# Fitting a minibinder to an ArsR family regulator

How do you cover a greasy patch of protein without upsetting the charges beside it? That is the problem posed by this site on an ArsR family transcriptional regulator from Bacillaceae, where aromatic and aliphatic side chains lie next to an asparagine, a lysine and a glutamate. A binder has to match the shape of the nonpolar surface while leaving the polar groups with either water or a suitable partner.

The target sequence: MLKKTTAKSLHPYNQLFKMLNDPNRLRILLYLKNEELCVCNLMSLLDMSQPAVSQQLKKLREASLINMRRQNQWKFYRLNDNFPYLDLLMKILNELPDISHEIDALTADGTRVVCTVMER

The starting minibinder, 65 residues long: SPHEDALELLKGLLAALQRRLRELQEAGDPRYEDEVQALINSVALLKVLVRVLKEMVAQERARAQ

Every structure here is a model, and every verdict on binding is a prediction computed from a modeled interface, not a measurement. Each variant is made from the baseline, meaning the best design so far, and compared with it. Edits always refer to binder residues.

## The central patch and its edges

Does Leu45Tyr make this a better binder? No, it is predicted to make a far worse one. Leu45, on the binder's second helix, nestles against the target's Phe17, Leu20 and Asn21. With tyrosine there, the model finds no reliable way to seat the binder. A rigid ring tipped with a hydroxyl is probably too much for a space that suits leucine, and the starting design remains the baseline.

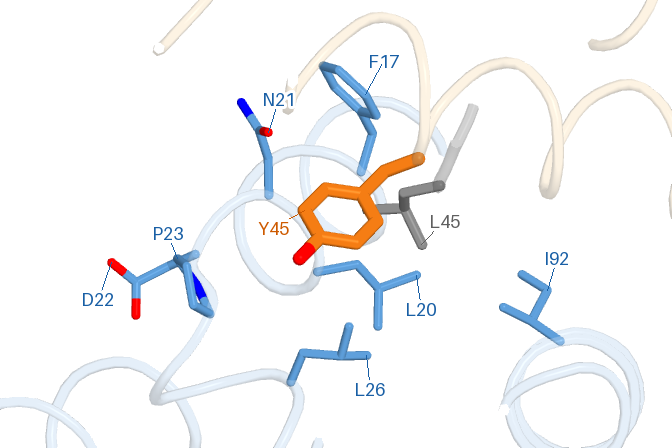
Leu45Tyr near target Phe17, Leu20 and Asn21, with the old side chain in gray, the new one in orange and target residues in blue. Dashes in these pictures mark polar contacts in a single prediction; the text goes by what most predictions agree on, which may be fewer bonds.

How does Gln59Glu alter the interaction with the target? The predicted interaction is enhanced. Gln59, toward the end of the binder's second helix, only grazes target Lys91. Glutamate is nearly the same shape but carries a negative charge, and it forms a salt bridge with that lysine, which likely accounts for the gain. This variant becomes the baseline.

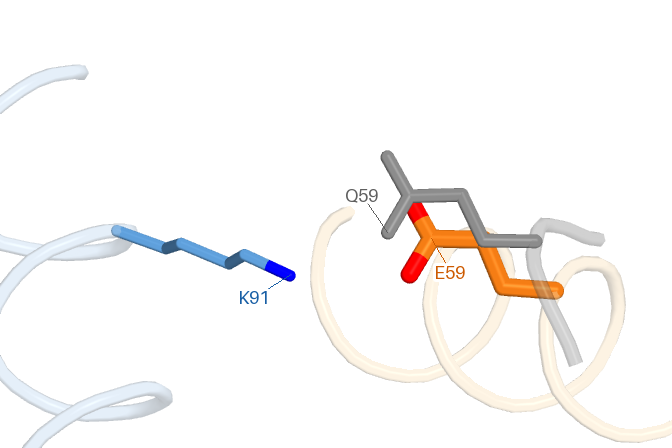
Gln59Glu beside target Lys91.

How does Pro2Ser look for binding? Unremarkable, with predicted binding about the same. Pro2, at the start of the binder's first helix, rests against target Tyr13, and serine does too. A small polar side chain seems able to stand in here without adding anything, so the baseline keeps its proline.

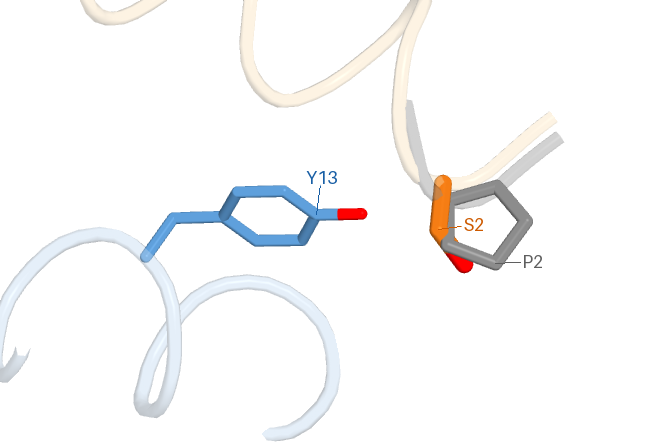
Pro2Ser beside target Tyr13.

Is Leu45Arg + Glu59Asp a neutral change as far as binding goes? No, it is predicted to be highly detrimental. In the baseline, binder Leu45 meets target Phe17, Leu20 and Asn21, while binder Glu59 pairs with target Lys91. The variant has no dependable bound arrangement to compare with these and is dropped. Putting a charge in a largely nonpolar spot is a plausible cause, but its effect cannot be separated from that of shortening the acid.

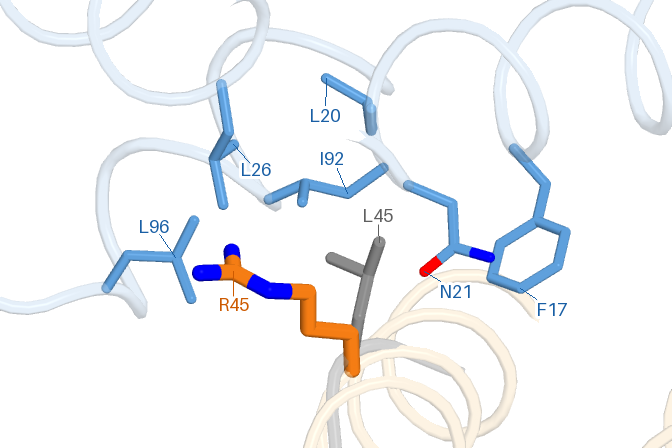
Leu45Arg, with the variant laid onto the earlier design's pose, near target Phe17, Leu20 and Asn21.

Is binding lower or higher after Ser42Tyr + Leu49Ile? Lower, by prediction, so neither edit is kept. On the binder's second helix, Ser42 hydrogen-bonds to target Asn21, whereas tyrosine merely leans on it. Isoleucine at 49 retains leucine's contacts with target Phe17 and Ile92 but no longer reaches Leu88.

The neighbors shift as well. Binder Leu45 and Leu46 come away from target Phe17, and Leu45 also leaves target Asn21. Meanwhile binder Leu10 picks up Phe17, and binder Leu45 and Val48 reach target Leu96. This looks like a poorer fit over the central patch, though the variant does not show which edit is responsible.

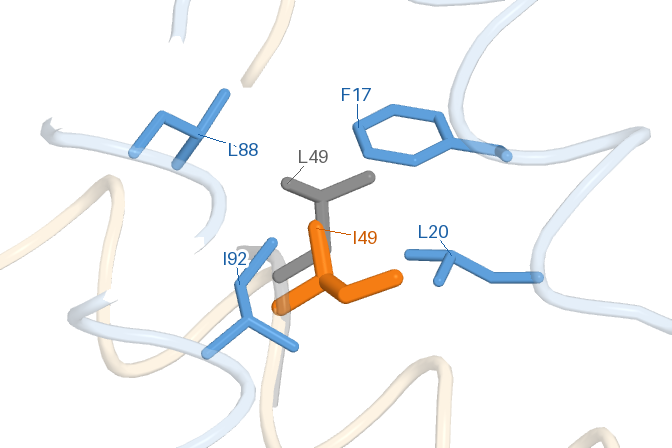
Leu49Ile among target Phe17, Leu20, Leu88 and Ile92.

What is the verdict on Leu45Gln? Strongly detrimental in the model, and the baseline stands. Glutamine is close to leucine in size, yet putting it in place of the side chain that covers target Phe17, Leu20 and Asn21 leaves the binder's placement uncertain. That suggests the position needs nonpolar character as well as suitable bulk, since burying an unpaired amide is costly.

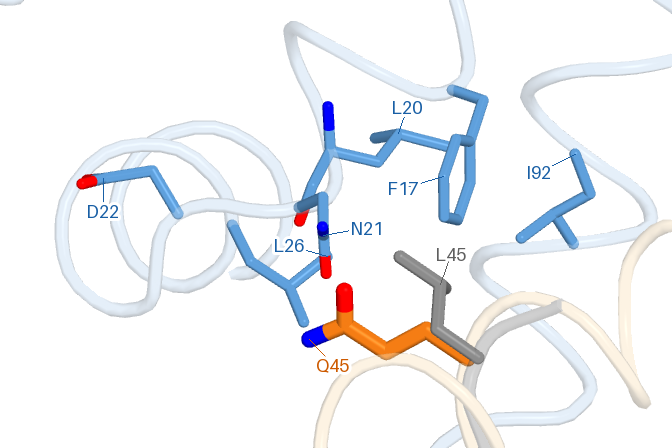
Leu45Gln, with the variant laid onto the earlier design's pose, near target Phe17, Leu20 and Asn21.

## Around the target's Tyr13, Phe17 and Asn21

Does Ala6Met make for a better binder? No, a much worse one is predicted. Ala6, on the binder's first helix, sets its lone methyl group against target Tyr13. With methionine, no convincing complex emerges. The helix may approach the target too closely here to admit a long side chain, and alanine stays.

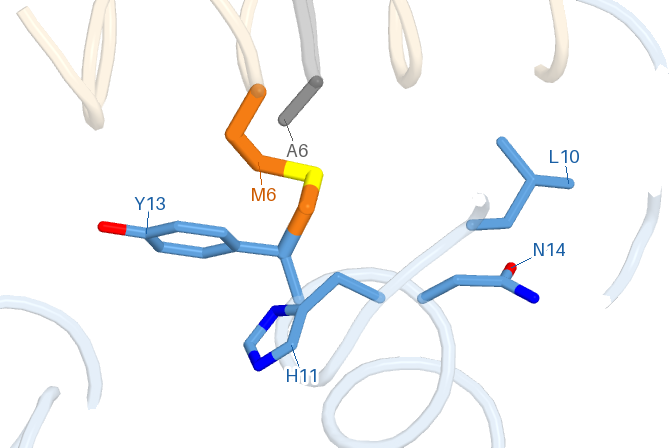
Ala6Met near target Leu10, His11, Tyr13 and Asn14.

What does Ser42Met do to the interaction? The computed interaction is diminished, and the edit is set aside. Methionine lacks the hydroxyl that binder Ser42 uses to hydrogen-bond with target Asn21, and it needs more room. Either difference could matter, but the variant's position on the target is too uncertain to tell.

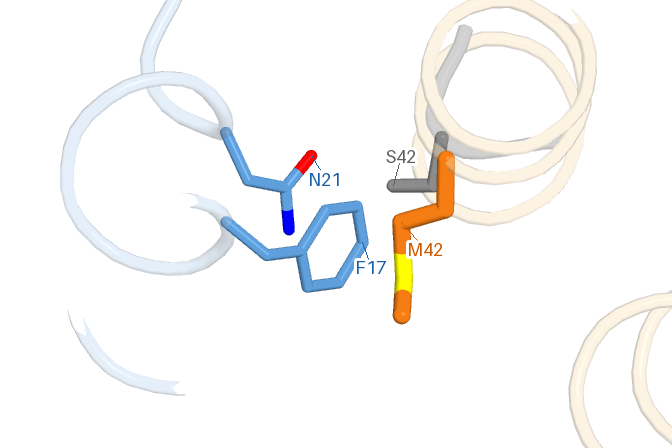
Ser42Met beside target Phe17 and Asn21.

How does Pro2Val look for binding? Poor; predicted binding deteriorates. Valine lies against target Tyr13 just as the binder's proline does, so the contacts do not explain the loss. Proline remains in the baseline.

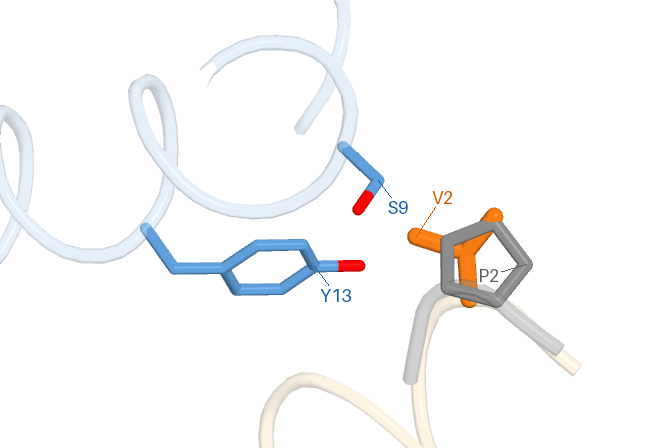
Pro2Val near target Ser9 and Tyr13.

Is Leu49Met neutral for binding? No, it is predicted to be beneficial. Binder Leu49 sits among target Phe17, Leu88 and Ile92, and methionine keeps Phe17 and Ile92 while giving up Leu88. No new partner explains the gain, although an unbranched, flexible side chain may settle more comfortably between the remaining ones. Met49 joins Glu59 in the baseline.

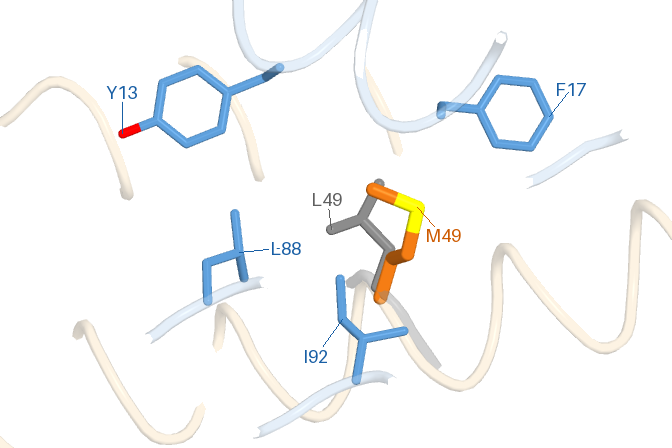
Leu49Met among target Tyr13, Phe17, Leu88 and Ile92.

Does binding come out lower or higher after Leu45Lys? Far lower, according to the model, so leucine is retained. Its packing against target Phe17, Leu20 and Asn21 gives way to a complex that cannot be modeled with confidence. Lysine has a hydrocarbon stem, but its charged tip is expensive to pull out of water, which probably makes it a poor match for this spot.

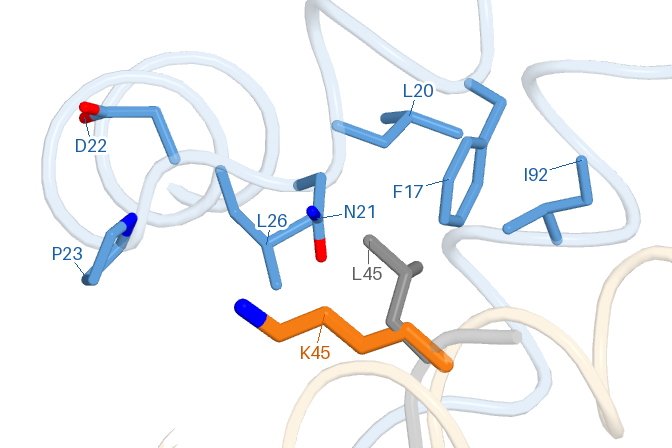
Leu45Lys near target Phe17, Leu20, Asn21 and Asp22.

And the verdict on Pro2Met? Neutral, as predicted binding hardly moves. Where the binder's proline rests on target Tyr13, methionine only brushes it. The longer nonpolar side chain apparently buys nothing at this end of the helix, and the baseline is unchanged.

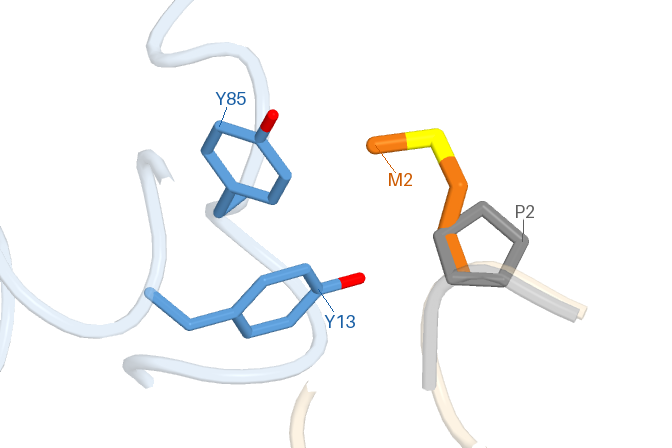
Pro2Met near target Tyr13 and Tyr85.

Does Leu46Asn + Val48Asn improve the binder? No, it is expected to bind far worse. On the binder's second helix, Leu46 covers target Phe17, and Val48 meets target Ile92 and Glu95. The variant docks differently, with its Asn46 hydrogen-bonded to target Asn21 and its Asn48 lacking any lasting contact. The new bond seems a poor exchange for the nonpolar packing, though the loss cannot be assigned to either edit alone. Both are discarded.

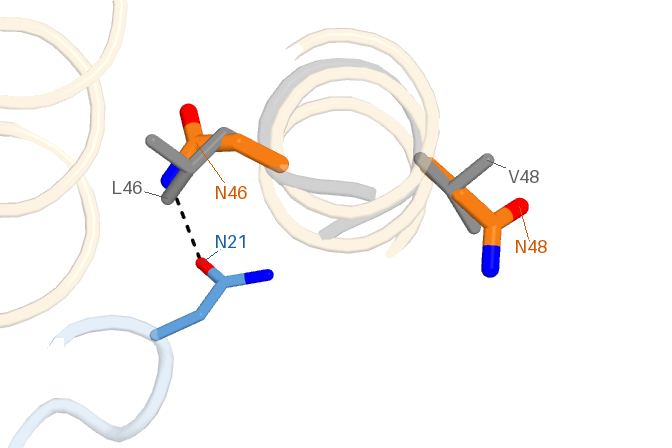
Leu46Asn + Val48Asn near target Asn21, with the old binder laid onto the new pose.

## The rim at the target's Glu95 and Tyr13

How does Arg51Lys change the interaction? The modeled interaction is greatly enhanced. Arg51, on the binder's second helix, already forms a salt bridge with target Glu95. Lysine preserves the bridge and also packs against the glutamate. Its slimmer side chain may fit alongside Glu95 better than arginine's broad, flat end, a reminder that residues of equal charge are not interchangeable. Lys51 is carried forward.

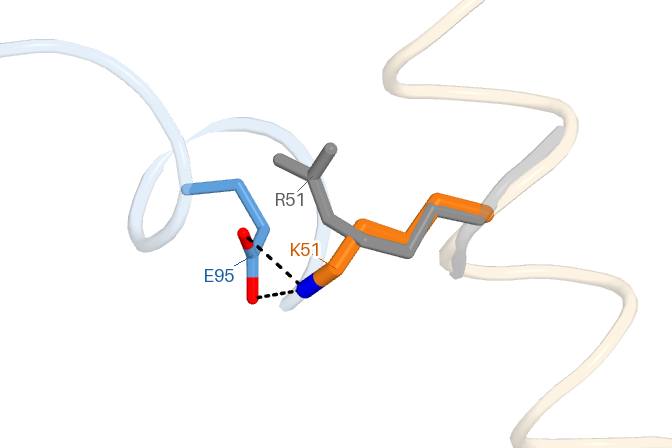
Arg51Lys beside target Glu95.

How does Pro2Glu + Leu10Ile look for binding? Promising: predicted binding improves. Binder Glu2 keeps proline's packing against target Tyr13 and adds a hydrogen bond to it, while binder His3 loses its own hydrogen bond to that tyrosine. Further along the first helix, the binder's Leu10 has no consistent target contact, and isoleucine just skims Tyr13. A carboxylate is a good partner for a tyrosine hydroxyl, but neither edit is tested alone, so the credit belongs to the pair. Both enter the baseline.

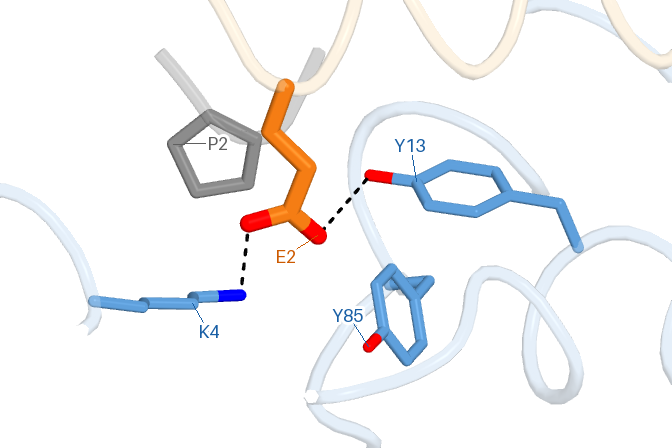
Pro2Glu near target Lys4, Tyr13 and Tyr85.

## Along the contact faces of both helices

Is Ala6Val + Ser42His a neutral change? No, it is computed to be severely detrimental, and neither edit is kept. Binder Val6 holds on to alanine's contact with target Tyr13 and also touches target Leu10, which binder Asp5 now leaves. Binder His42 hydrogen-bonds to target Asn21 as serine does, and presses on both Asn21 and Phe17. The added contacts may reflect crowding by larger side chains, though this variant cannot show which position suffers.

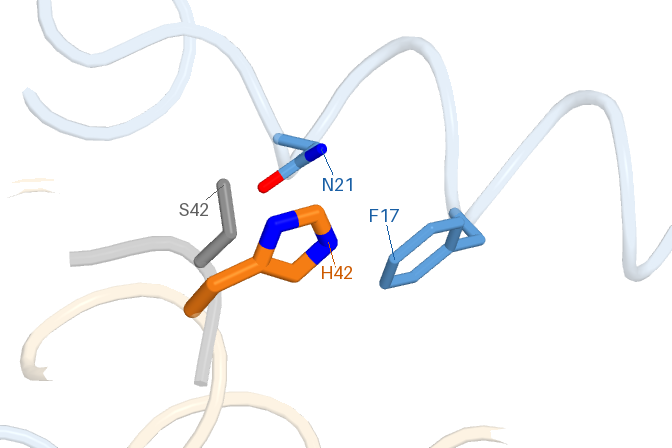
Ser42His beside target Phe17 and Asn21.

Is binding lower or higher after Met49Ile? Neither; the prediction is essentially the same, and methionine stays. Isoleucine contacts the same target residues, Phe17 and Ile92, while binder Val48 gains a contact with target Leu96. Position 49 appears to accept more than one nonpolar shape. This hints that tyrosine is the trouble in Ser42Tyr + Leu49Ile, although that variant comes from a different baseline.

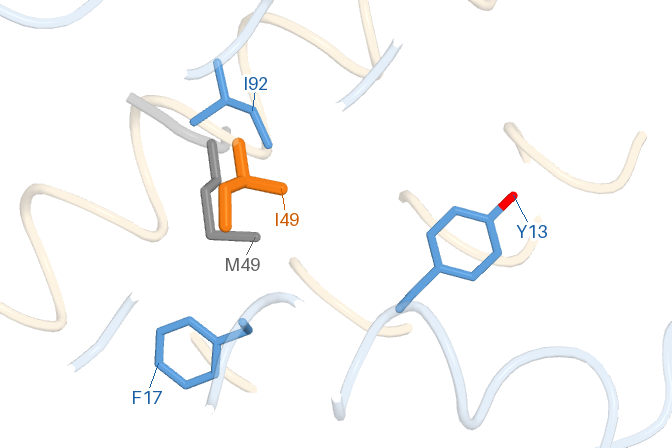
Met49Ile among target Tyr13, Phe17 and Ile92.

What is the verdict on Ala6Val alone? Highly detrimental to predicted binding, so alanine is kept. Valine still meets target Tyr13, but binder His3 loses its packing against that ring, and binder Val52 parts from target Leu88. A branched side chain may wedge the surfaces apart enough to disturb even the other helix. This fits the result with methionine, and it shows that Ala6Val can cause a large predicted loss without Ser42His.

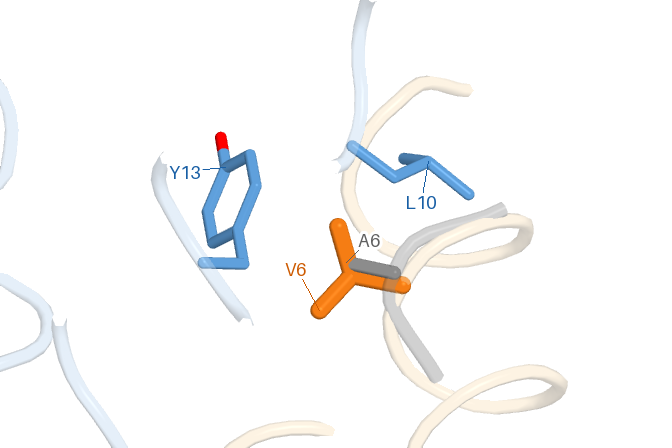
Ala6Val beside target Leu10 and Tyr13.

Does Met56Asp make this a better binder? No, the model makes it a far worse one. Met56, on the binder's second helix, lies across target Leu88 and Lys91. Aspartate forms a salt bridge with the lysine but gives up that packing, and binder His3 also slips off target Tyr13. The charge pair apparently cannot repay the lost nonpolar cover, and the baseline keeps methionine.

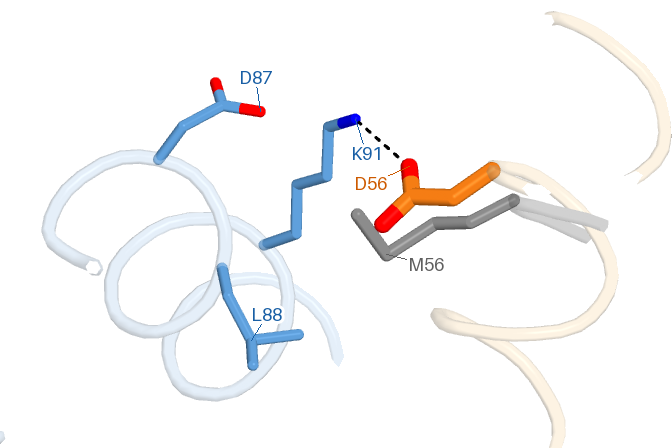
Met56Asp near target Asp87, Leu88 and Lys91.

## The whole interface

The best design overall carries Pro2Glu + Leu10Ile + Leu49Met + Arg51Lys + Gln59Glu. It is predicted to bind far better than the starting design, and its interface is modeled with confidence.

Its sequence: SEHEDALELIKGLLAALQRRLRELQEAGDPRYEDEVQALINSVALLKVMVKVLKEMVAEERARAQ

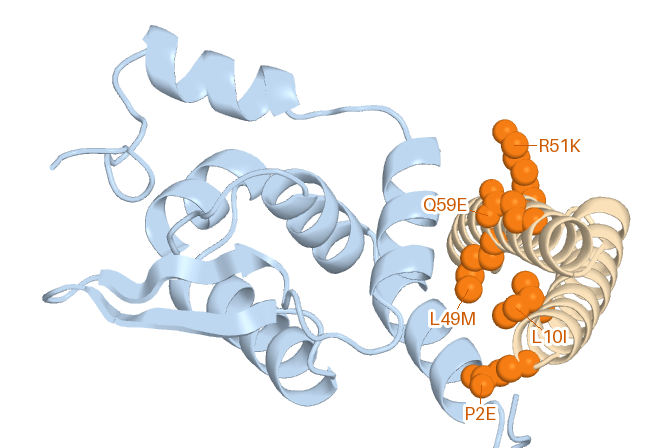
The whole final complex, with the target in pale blue, the binder in pale orange and the side chains that differ from the start as orange spheres.

What does this target want from a binder? The predictions favor a nonpolar stripe along the binder's second helix, where Leu45, Leu46, Val48, Met49, Val52, Leu53 and Met56 together cover target Phe17, Leu20, Leu88 and Ile92. Binder position 45 strongly prefers leucine to the polar or charged alternatives tried, while methionine and isoleucine serve about equally at 49.

Beside that stripe, the models favor small side chains: alanine at binder position 6 against target Tyr13, and serine at 42 to hydrogen-bond with target Asn21. At the rim they favor lysine at binder position 51, opposite target Glu95, and the binder's Glu2 and Ile10 together near target Tyr13. Glutamate at binder position 59 also helps when introduced, although its salt bridge to target Lys91 is not among the final model's contacts.

The predictions argue against extra bulk at binder positions 6 and 42, valine at 2, and polar or charged replacements in the stripe, whether at 45, at 56, or at 46 and 48 together. They favor hydrogen bonds and salt bridges that come with the nonpolar packing left intact.